# Nanobody mutations at the surface of a helix-turn-helix protein

The target was a helix-turn-helix DNA binding domain protein, and the binder was a 122-residue nanobody.

Target sequence: MATTDDKTATLKPEDCELGSTVWDTRRDVPGVVMGHVGGRVQLRAVAGGKEWDASSLRRLTGREELSLHLAARNDASRSGL

Starting nanobody: QVQLVESGGGLVQPGGSLRLSCAASGFTVSDAYMTWVRQAPGKGPEWIADITRKEAWNRDDSTKGRFTISRDNAKNTLYLQMTSLKPEDTALYYCTALDFGLSGEIPFAFYRGPGTQVTVSS

Structure prediction before any mutation:
């Protein structure tokens, strides 16, 4: 049975799948899971840049996932300035 | 509709200081995830610093302690205070925004300004 994620669902660092997008609740920002070190998850901003460590995490809602995916595609189509 | 306009760049000598501004319209800076990014010719973009509703931090080790991100919510403006400038800081500096659509109808959107040139040379 598929679980329905919501914006308040807490996510343990060990349950963060590589390549998935999660929400860092301390910094209040989404990030892509790039790795695990100790009890910390290394996140990268969707737009890129250097990773940061996070341990206070939640799942994205379905709406958030779709919105972020669409925003990233639109940004990529406009990069060139 | 949405616009980001950077200003405050220019020619400055090594050791000098500049404050860059990123004036935003069409969304509220205090509710967005915003960054400063720089790009020198022939190089990829470098993320300098980030600010969210909750926190500000530096991502780039080479500017840590010298560059500070901040904002003025009343002016809807993002800032980058730069000190102890070095020739290697020469780049186009631009702000980015990820607007979370706090008005409820607009999905997440990435925005990027045209940038302001910073040139550090004697």
């Amino acid at each position: 049975m598929a679980t329905t994620d919501d914006k308040t669902a807490t996510l343990k660092p060990e349950d963060c799948e590589l390549g998935s997008t999660v929400w860092d609740t301390r910094r209040d920002v989404p990030g892509v899971v790039m790795g695990h070190v100790g009890g910390r998850v290394q996140l990268r901003a969707v737009a890129g840049g250097k990773e940061w460590d996070a341990s206070s995490l939640r799942r994205l809602t379905g709406r958030e996932e779709l919105s972020l995916h669409l925003a990233a595609r639109n940004d990529a189509s406009r990069s060139g300035l | 509709q949405v616009q980001l306009v950077e200003s405050g760049g220019g020619l400055v000598q090594p050791g000098g200081s500049l404050r860059l501004s990123c004036a935003a319209s069409g969304f509220t800076v205090s509710d967005a995830y915003m960054t400063w990014v720089r790009q020198a010719p022939g190089k990829g973009p470098e993320w300098i610093a980030d600010i969210t509703r909750k926190e500000a931090w530096n991502r780039d080790d080479s500017t840590k302690g010298r560059f500070t991100i901040s904002r003025d919510n009343a002016k809807n403006t993002l800032y980058l205070q730069m000190t102890s400038l070095k020739p290697e800081d020469t780049a186009l500096y631009y702000c980015t925004a990820l607007d979370f659509g706090l008005s409820g109808e607009i999905p997440f959107a990435f925005y990027r300004g045209p940038g302001t040139q910073v040139t550090v040379s004697s």

Residues are numbered sequentially along each chain, without an antibody numbering scheme. All structures and binding effects described here were computed, not measured.

The target site combined strand residues such as Trp23, Val29 and Pro30 with a helical face running from Arg63 to Ser79. Beside them lay the charged stretch Arg26, Arg27 and Asp28, and a loop from Ala45 to Glu51. The nanobody's third binding loop, CDR3, reached the helix and strands, while CDR2 faced the charged stretch. Each round mutated the best design so far, called the incumbent.

## Round 1: p.Phe110Val

The p.Phe110Val change seemed to hurt predicted binding badly. In CDR3, Phe110 had rested against target Val46, Ala71, Ala72 and Asp75, with a backbone hydrogen bond to Arg78. The valine variant could not be placed reliably, perhaps because its short side chain could not span the gap between the target's loop and helix.

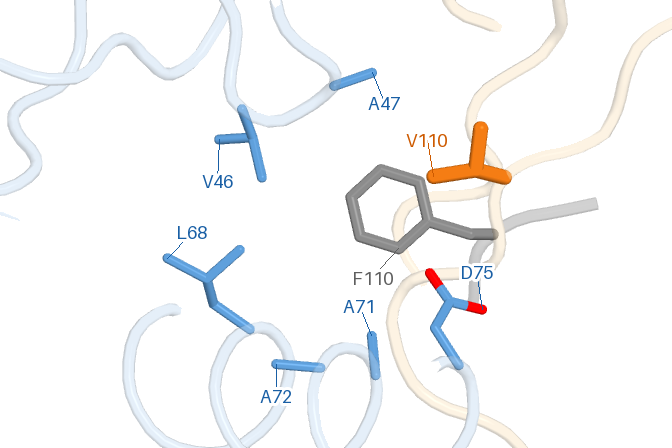
Position 110 is shown for p.Phe110Val, with the old side chain gray, the new one orange, and target residues including Val46, Ala71 and Asp75 blue. The close-ups each come from a single predicted structure, whose polar contacts are dashed; the discussion ignores those that don't recur across predictions.

## Round 2: p.Leu98Tyr

Once p.Leu98Tyr was introduced, the nanobody became a far weaker binder in the model. Its CDR3 Leu98 had touched target Pro30 and Leu68, both nonpolar. No dependable arrangement emerged with tyrosine, whose longer, rigid side chain and hydroxyl may have fitted this space poorly.

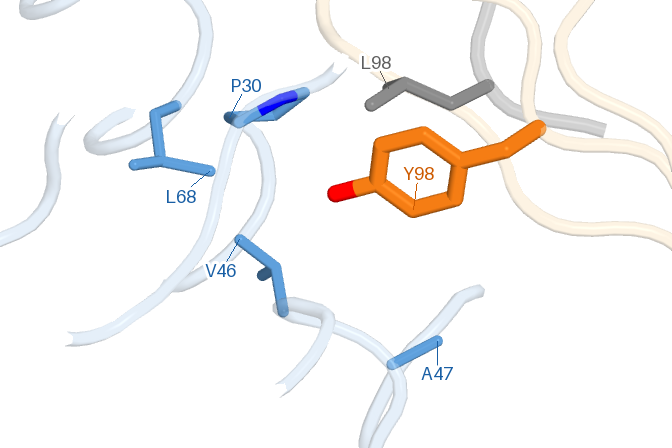
The p.Leu98Tyr mutation is shown with target Pro30, Val46, Ala47 and Leu68.

## Round 3: p.Phe100Asn

As for p.Phe100Asn, the nanobody ended up with much worse predicted binding. The ring of CDR3 Phe100 had lain against target Trp23 and Pro30, natural partners for an aromatic side chain. Small, polar asparagine probably could not cover that surface, and the variant's placement was uncertain.

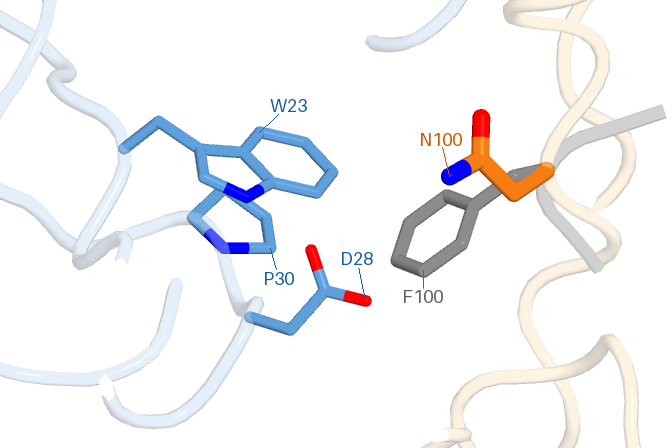
The p.Phe100Asn mutation is shown with target Trp23, Asp28 and Pro30.

## Round 4: p.Phe108Ala

Computed binding strength for p.Phe108Ala seemed far lower than for the incumbent. CDR3 Phe108 had bridged target Trp23 and the helix residues Glu64, Ser67 and Leu68. Alanine gave no trustworthy complex, plausibly because a methyl group left most of the ring's space empty.

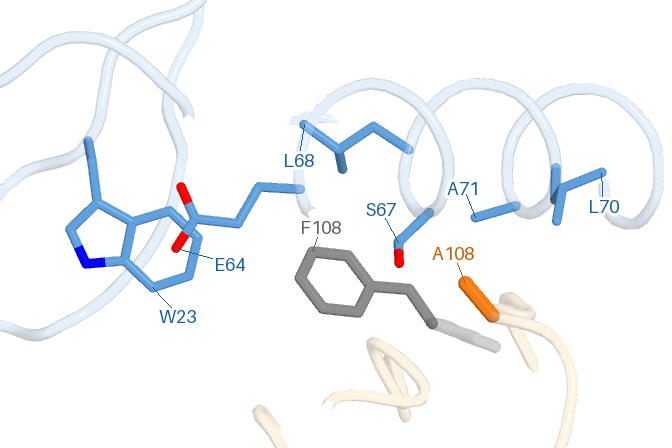
The p.Phe108Ala mutation appears among target residues including Trp23, Glu64, Ser67 and Leu68.

## Round 5: p.Tyr111Phe

In simulations of the complex, the p.Tyr111Phe variant bound far less favorably than the incumbent. CDR3 Tyr111 had only grazed target Arg78, yet removing its hydroxyl left the binding geometry unresolved. So faint a contact did not explain so large a loss.

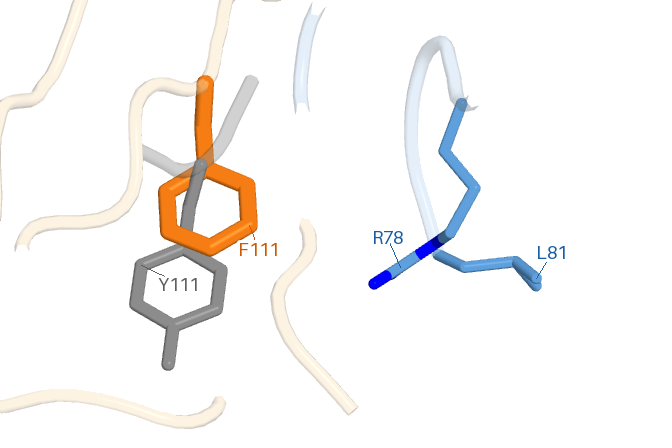
The p.Tyr111Phe mutation is shown with target Arg78 and Leu81.

## Round 6: p.Phe108Asn

The p.Phe108Asn change was predicted to hurt severely. Where the binder's ring had met target Trp23 and the helix, no contacts could now be assigned with confidence. Asparagine kept more bulk than alanine, but neither offered a broad nonpolar face, the likely requirement here.

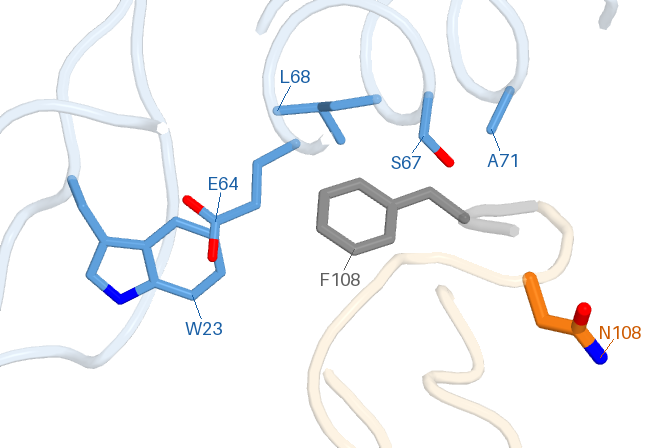
The p.Phe108Asn mutation is shown with target Trp23, Glu64, Ser67, Leu68 and Ala71.

## Round 7: p.Tyr33Ala

With p.Tyr33Ala in place, modelled binding became much weaker. Tyr33, in CDR1, had leaned on target Val29. Alanine was presumably too short to reach that nonpolar side chain, and the variant had no well-defined position on the target.

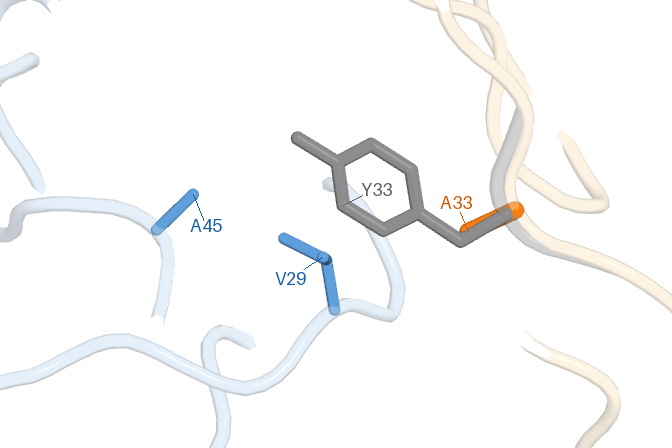
The p.Tyr33Ala variant is overlaid on the earlier design's pose, beside target Val29 and Ala45.

## Round 8: p.Thr52Ile and p.Phe110Tyr

With p.Thr52Ile and p.Phe110Tyr together, predicted binding ended up far worse. CDR2 Thr52 had touched target Arg27 and hydrogen-bonded to its backbone, while binder Phe110 had occupied the largely nonpolar patch around target Val46 and Ala71. Isoleucine removed a hydroxyl at one site and tyrosine added one at the other. Either or both could explain why no reliable complex emerged. The starting design remained the incumbent.

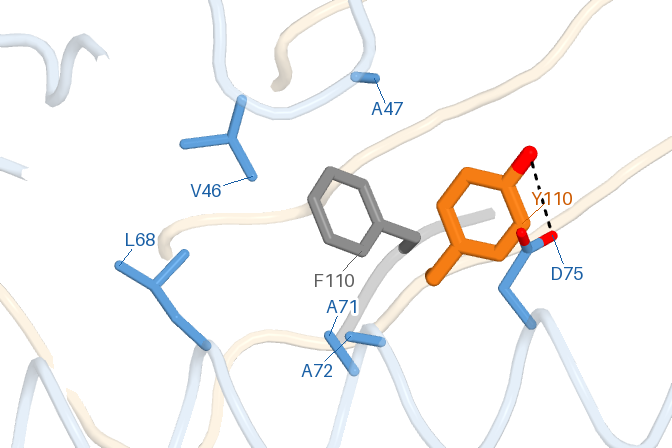
The p.Phe110Tyr mutation appears among target residues including Val46, Ala71 and Asp75.

## Round 9: p.Glu55Met

Predicted binding strength for p.Glu55Met seemed higher than for the incumbent, and the mutation was carried forward. CDR2 Glu55 had formed salt bridges with target Arg26 and Arg27. Methionine gave these up but stayed against Arg27.

Arginine has a nonpolar stem beneath its charged tip, and flexible methionine may have suited that stem. Exposed salt bridges can also be worth little, because both partners must shed water to form them.

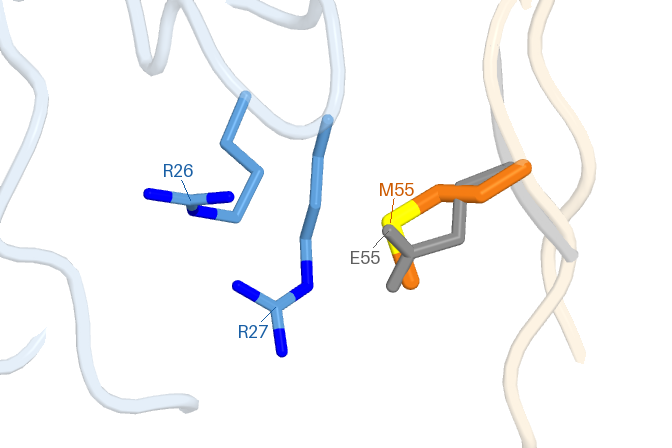
The p.Glu55Met mutation is shown with target Arg26 and Arg27.

## Round 10: p.Tyr33Arg

The simulated p.Tyr33Arg variant bound much less favorably than the new incumbent. The contact between binder Tyr33 and target Val29 gave way to an uncertain arrangement. Since both short alanine and long, charged arginine fared badly, the ring probably mattered more than reach alone.

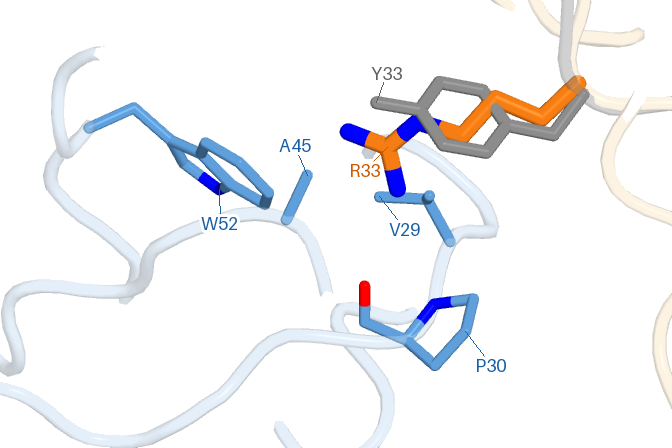
The p.Tyr33Arg variant is overlaid on the earlier design's pose, beside target Val29, Pro30, Ala45 and Trp52.

## Round 11: p.Arg53Tyr

The p.Arg53Tyr change seemed to do great harm to computed binding. CDR2 Arg53 had made a salt bridge with target Asp28, which neutral tyrosine could not reproduce, and the variant was not reliably positioned. Unlike the charge at binder position 55, this one appeared valuable.

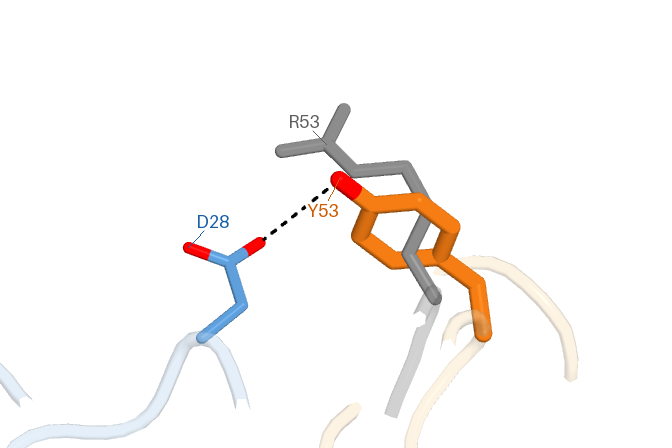
The p.Arg53Tyr mutation is shown with target Asp28.

## Round 12: p.Ile106Glu

Once p.Ile106Glu was introduced, the nanobody became a tighter binder in the prediction, and Glu106 joined Met55 in the incumbent. Both the old and new CDR3 residues merely brushed target Ser67, but nearby binder Phe108 gained a backbone hydrogen bond to that serine. The benefit may therefore have been indirect, with a water-friendly glutamate letting the loop settle against the helix.

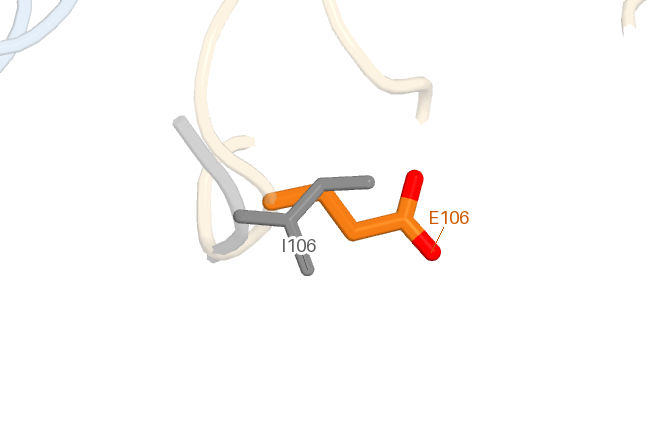
The p.Ile106Glu mutation is shown with no target residue near enough to draw.

## Round 13: p.Phe108Pro

As for p.Phe108Pro, the nanobody ended up binding far worse in the model. Proline touched target Ser67 and Leu70 and made a backbone hydrogen bond to Asn74, but lost Trp23, Glu64, Leu68 and the hydrogen bond to Ser67. Other contacts rearranged, with target Leu68 meeting binder Leu98 instead of Phe110. The missing aromatic ring was again a likely cause, possibly compounded by proline's constrained backbone.

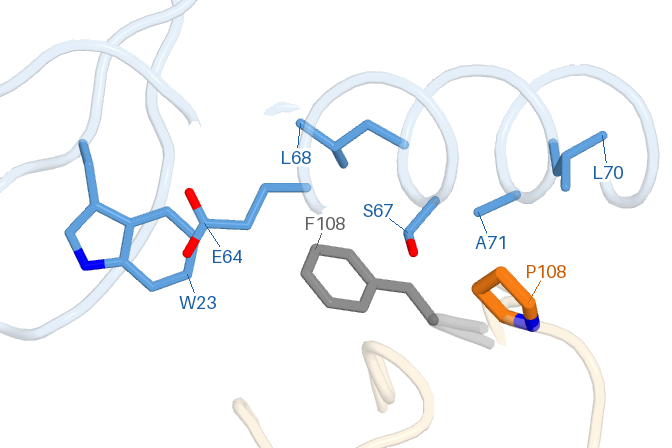
The p.Phe108Pro mutation appears among target residues including Trp23, Ser67, Leu68 and Leu70.

## Round 14: p.Asp31Asn

Expected binding strength for p.Asp31Asn seemed about level with the incumbent, which was retained. Neither aspartate nor its neutral counterpart held a lasting target contact from this CDR1 position. Elsewhere, binder Thr52 and Leu98 gained contacts while Trp57 and Arg59 lost some, with no evident net effect.

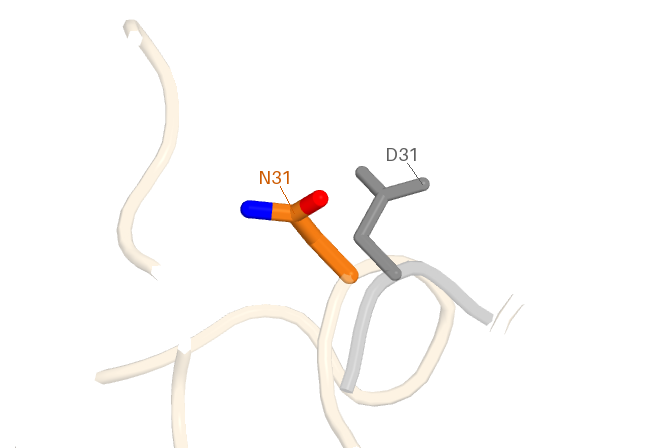
The p.Asp31Asn mutation is shown with no target residue within drawing range.

## Round 15: p.Thr52Lys and p.Ala109Lys

In simulations, the variant with p.Thr52Lys and p.Ala109Lys bound far less favorably than the incumbent. Binder Thr52 had hydrogen-bonded to the backbone of target Arg27, whereas CDR3 Ala109 had scarcely reached target Ala71. With both lysines, the geometry was indeterminate. Crowding or repulsion from target arginines was plausible, but neither mutation could be blamed individually.

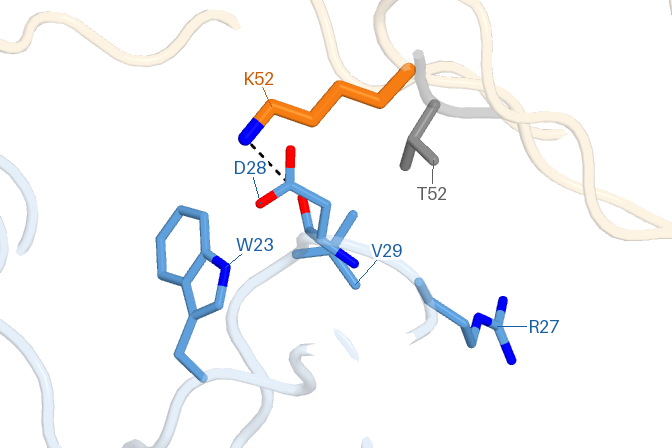
The p.Thr52Lys mutation is shown with target Trp23, Arg27, Asp28 and Val29.

## Round 16: p.Asp31Asn and p.Arg59Tyr

The pairing of p.Asp31Asn and p.Arg59Tyr seemed to help predicted binding, and both entered the incumbent. CDR2 Arg59 had hydrogen-bonded to the backbone of target Gly48 and Lys50 and touched Trp52, whereas tyrosine lay against Lys50. Binder Asp50 gained a salt bridge to target Arg27, and binder Trp57 gained target Lys50. Target Val29 now met binder Thr52 instead of Trp57, and binder Trp47 lost target Ala47.

Binder Asn31 still made no stable contact and had been neutral alone, which pointed to Tyr59, although cooperation remained possible. Replacing a positive charge with a ring beside a target lysine may have eased repulsion.

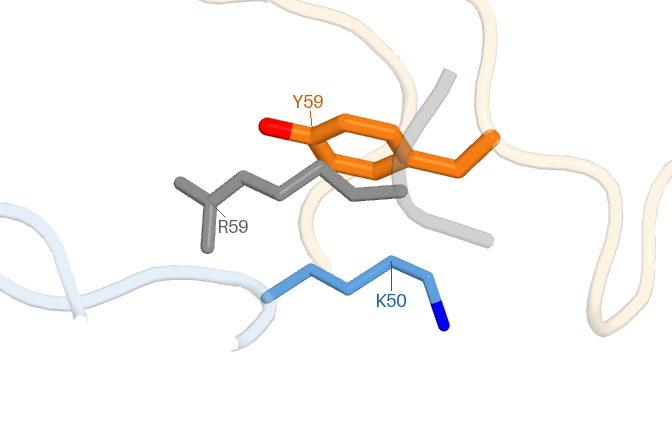
The p.Arg59Tyr mutation is shown beside target Lys50, with the earlier binder overlaid on the variant's pose.

## Round 17: p.Phe110Gln

After p.Phe110Gln was introduced, computed binding became far weaker. The incumbent's ring had nestled among target Val46, Ala47, Leu68, Ala71, Ala72 and Asp75, while glutamine only skimmed Ala47 and Asp75. CDR2 also lost contacts, including the salt bridge from binder Asp50 to target Arg27. A flexible amide was apparently a poor match for this mostly nonpolar patch.

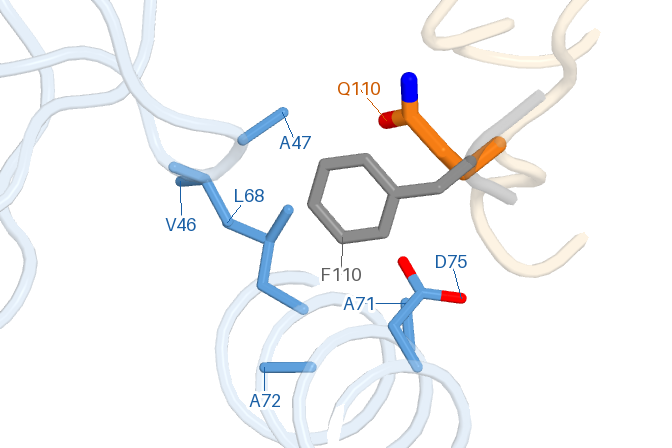
The p.Phe110Gln mutation appears among target residues including Ala47, Leu68 and Asp75.

## Round 18: p.Trp57Lys

As for p.Trp57Lys, predicted binding ended up much worse. CDR2 Trp57 had contacted target Arg27, Lys50 and Trp52, but lysine held none of them. Binder Met55 and Tyr59 also lost their contacts, although framework Trp47 picked up target Lys50. The broad indole may have supported its neighbors, while a positive charge was probably unwelcome between basic residues.

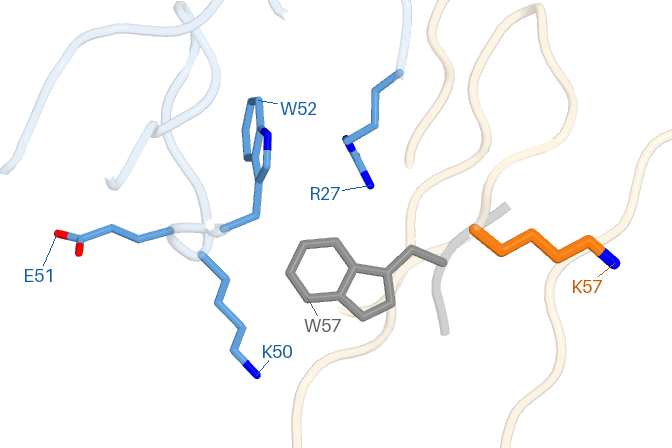
The p.Trp57Lys mutation is shown with target Arg27, Lys50, Glu51 and Trp52.

## Round 19: p.Phe110Asn

Modelled binding strength for p.Phe110Asn seemed far below the incumbent's. Asparagine touched target Ala71 and hydrogen-bonded to Asp75, but the ring's other contacts vanished, the nanobody shifted, and CDR2 lost the same contacts as with glutamine. The new hydrogen bond apparently could not repay the loss of buried nonpolar surface.

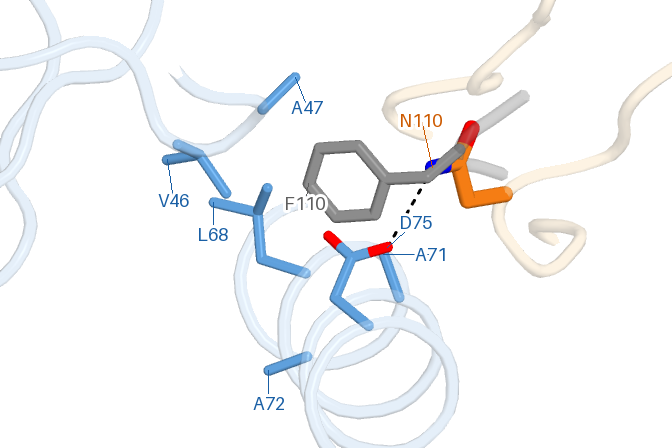
The p.Phe110Asn mutation appears among target residues including Val46, Ala71 and Asp75.

## What the predictions favored

The best design came from round 16 and carried p.Asp31Asn, p.Glu55Met, p.Arg59Tyr and p.Ile106Glu. It was predicted to bind far better than the start, with a confidently modelled interface.

Final nanobody: QVQLVESGGGLVQPGGSLRLSCAASGFTVSNAYMTWVRQAPGKGPEWIADITRKMAWNYDDSTKGRFTISRDNAKNTLYLQMTSLKPEDTALYYCTALDFGLSGEEPFAFYRGPGTQVTVSS

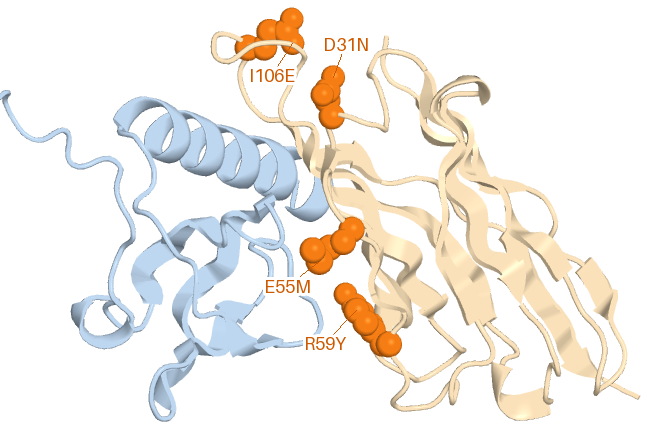
The whole final complex is shown with the target pale blue, the binder pale orange, and side chains differing from the start as orange spheres.

The predictions favored a nonpolar CDR3 core, with Leu98, Phe100, Phe108 and Phe110 covering target Trp23, Pro30, Val46 and the helix. Smaller or polar replacements for those rings fared badly, as did tyrosine at position 98. They also favored keeping binder Tyr33 against target Val29 and, for less clear reasons, Tyr111 and Glu106 at the edge of the interface.

In CDR2, the predictions favored Arg53 opposite target Asp28, with uncharged Met55, Trp57 and Tyr59 along the target's arginine and lysine side chains. Small, hydrogen-bonding Thr52 looked worth keeping in the binder, though it was never mutated alone. Overall, they argued against stripping aromatic rings from the interface, putting positive charge beside target Lys50, or assuming that every target charge needed an opposite one.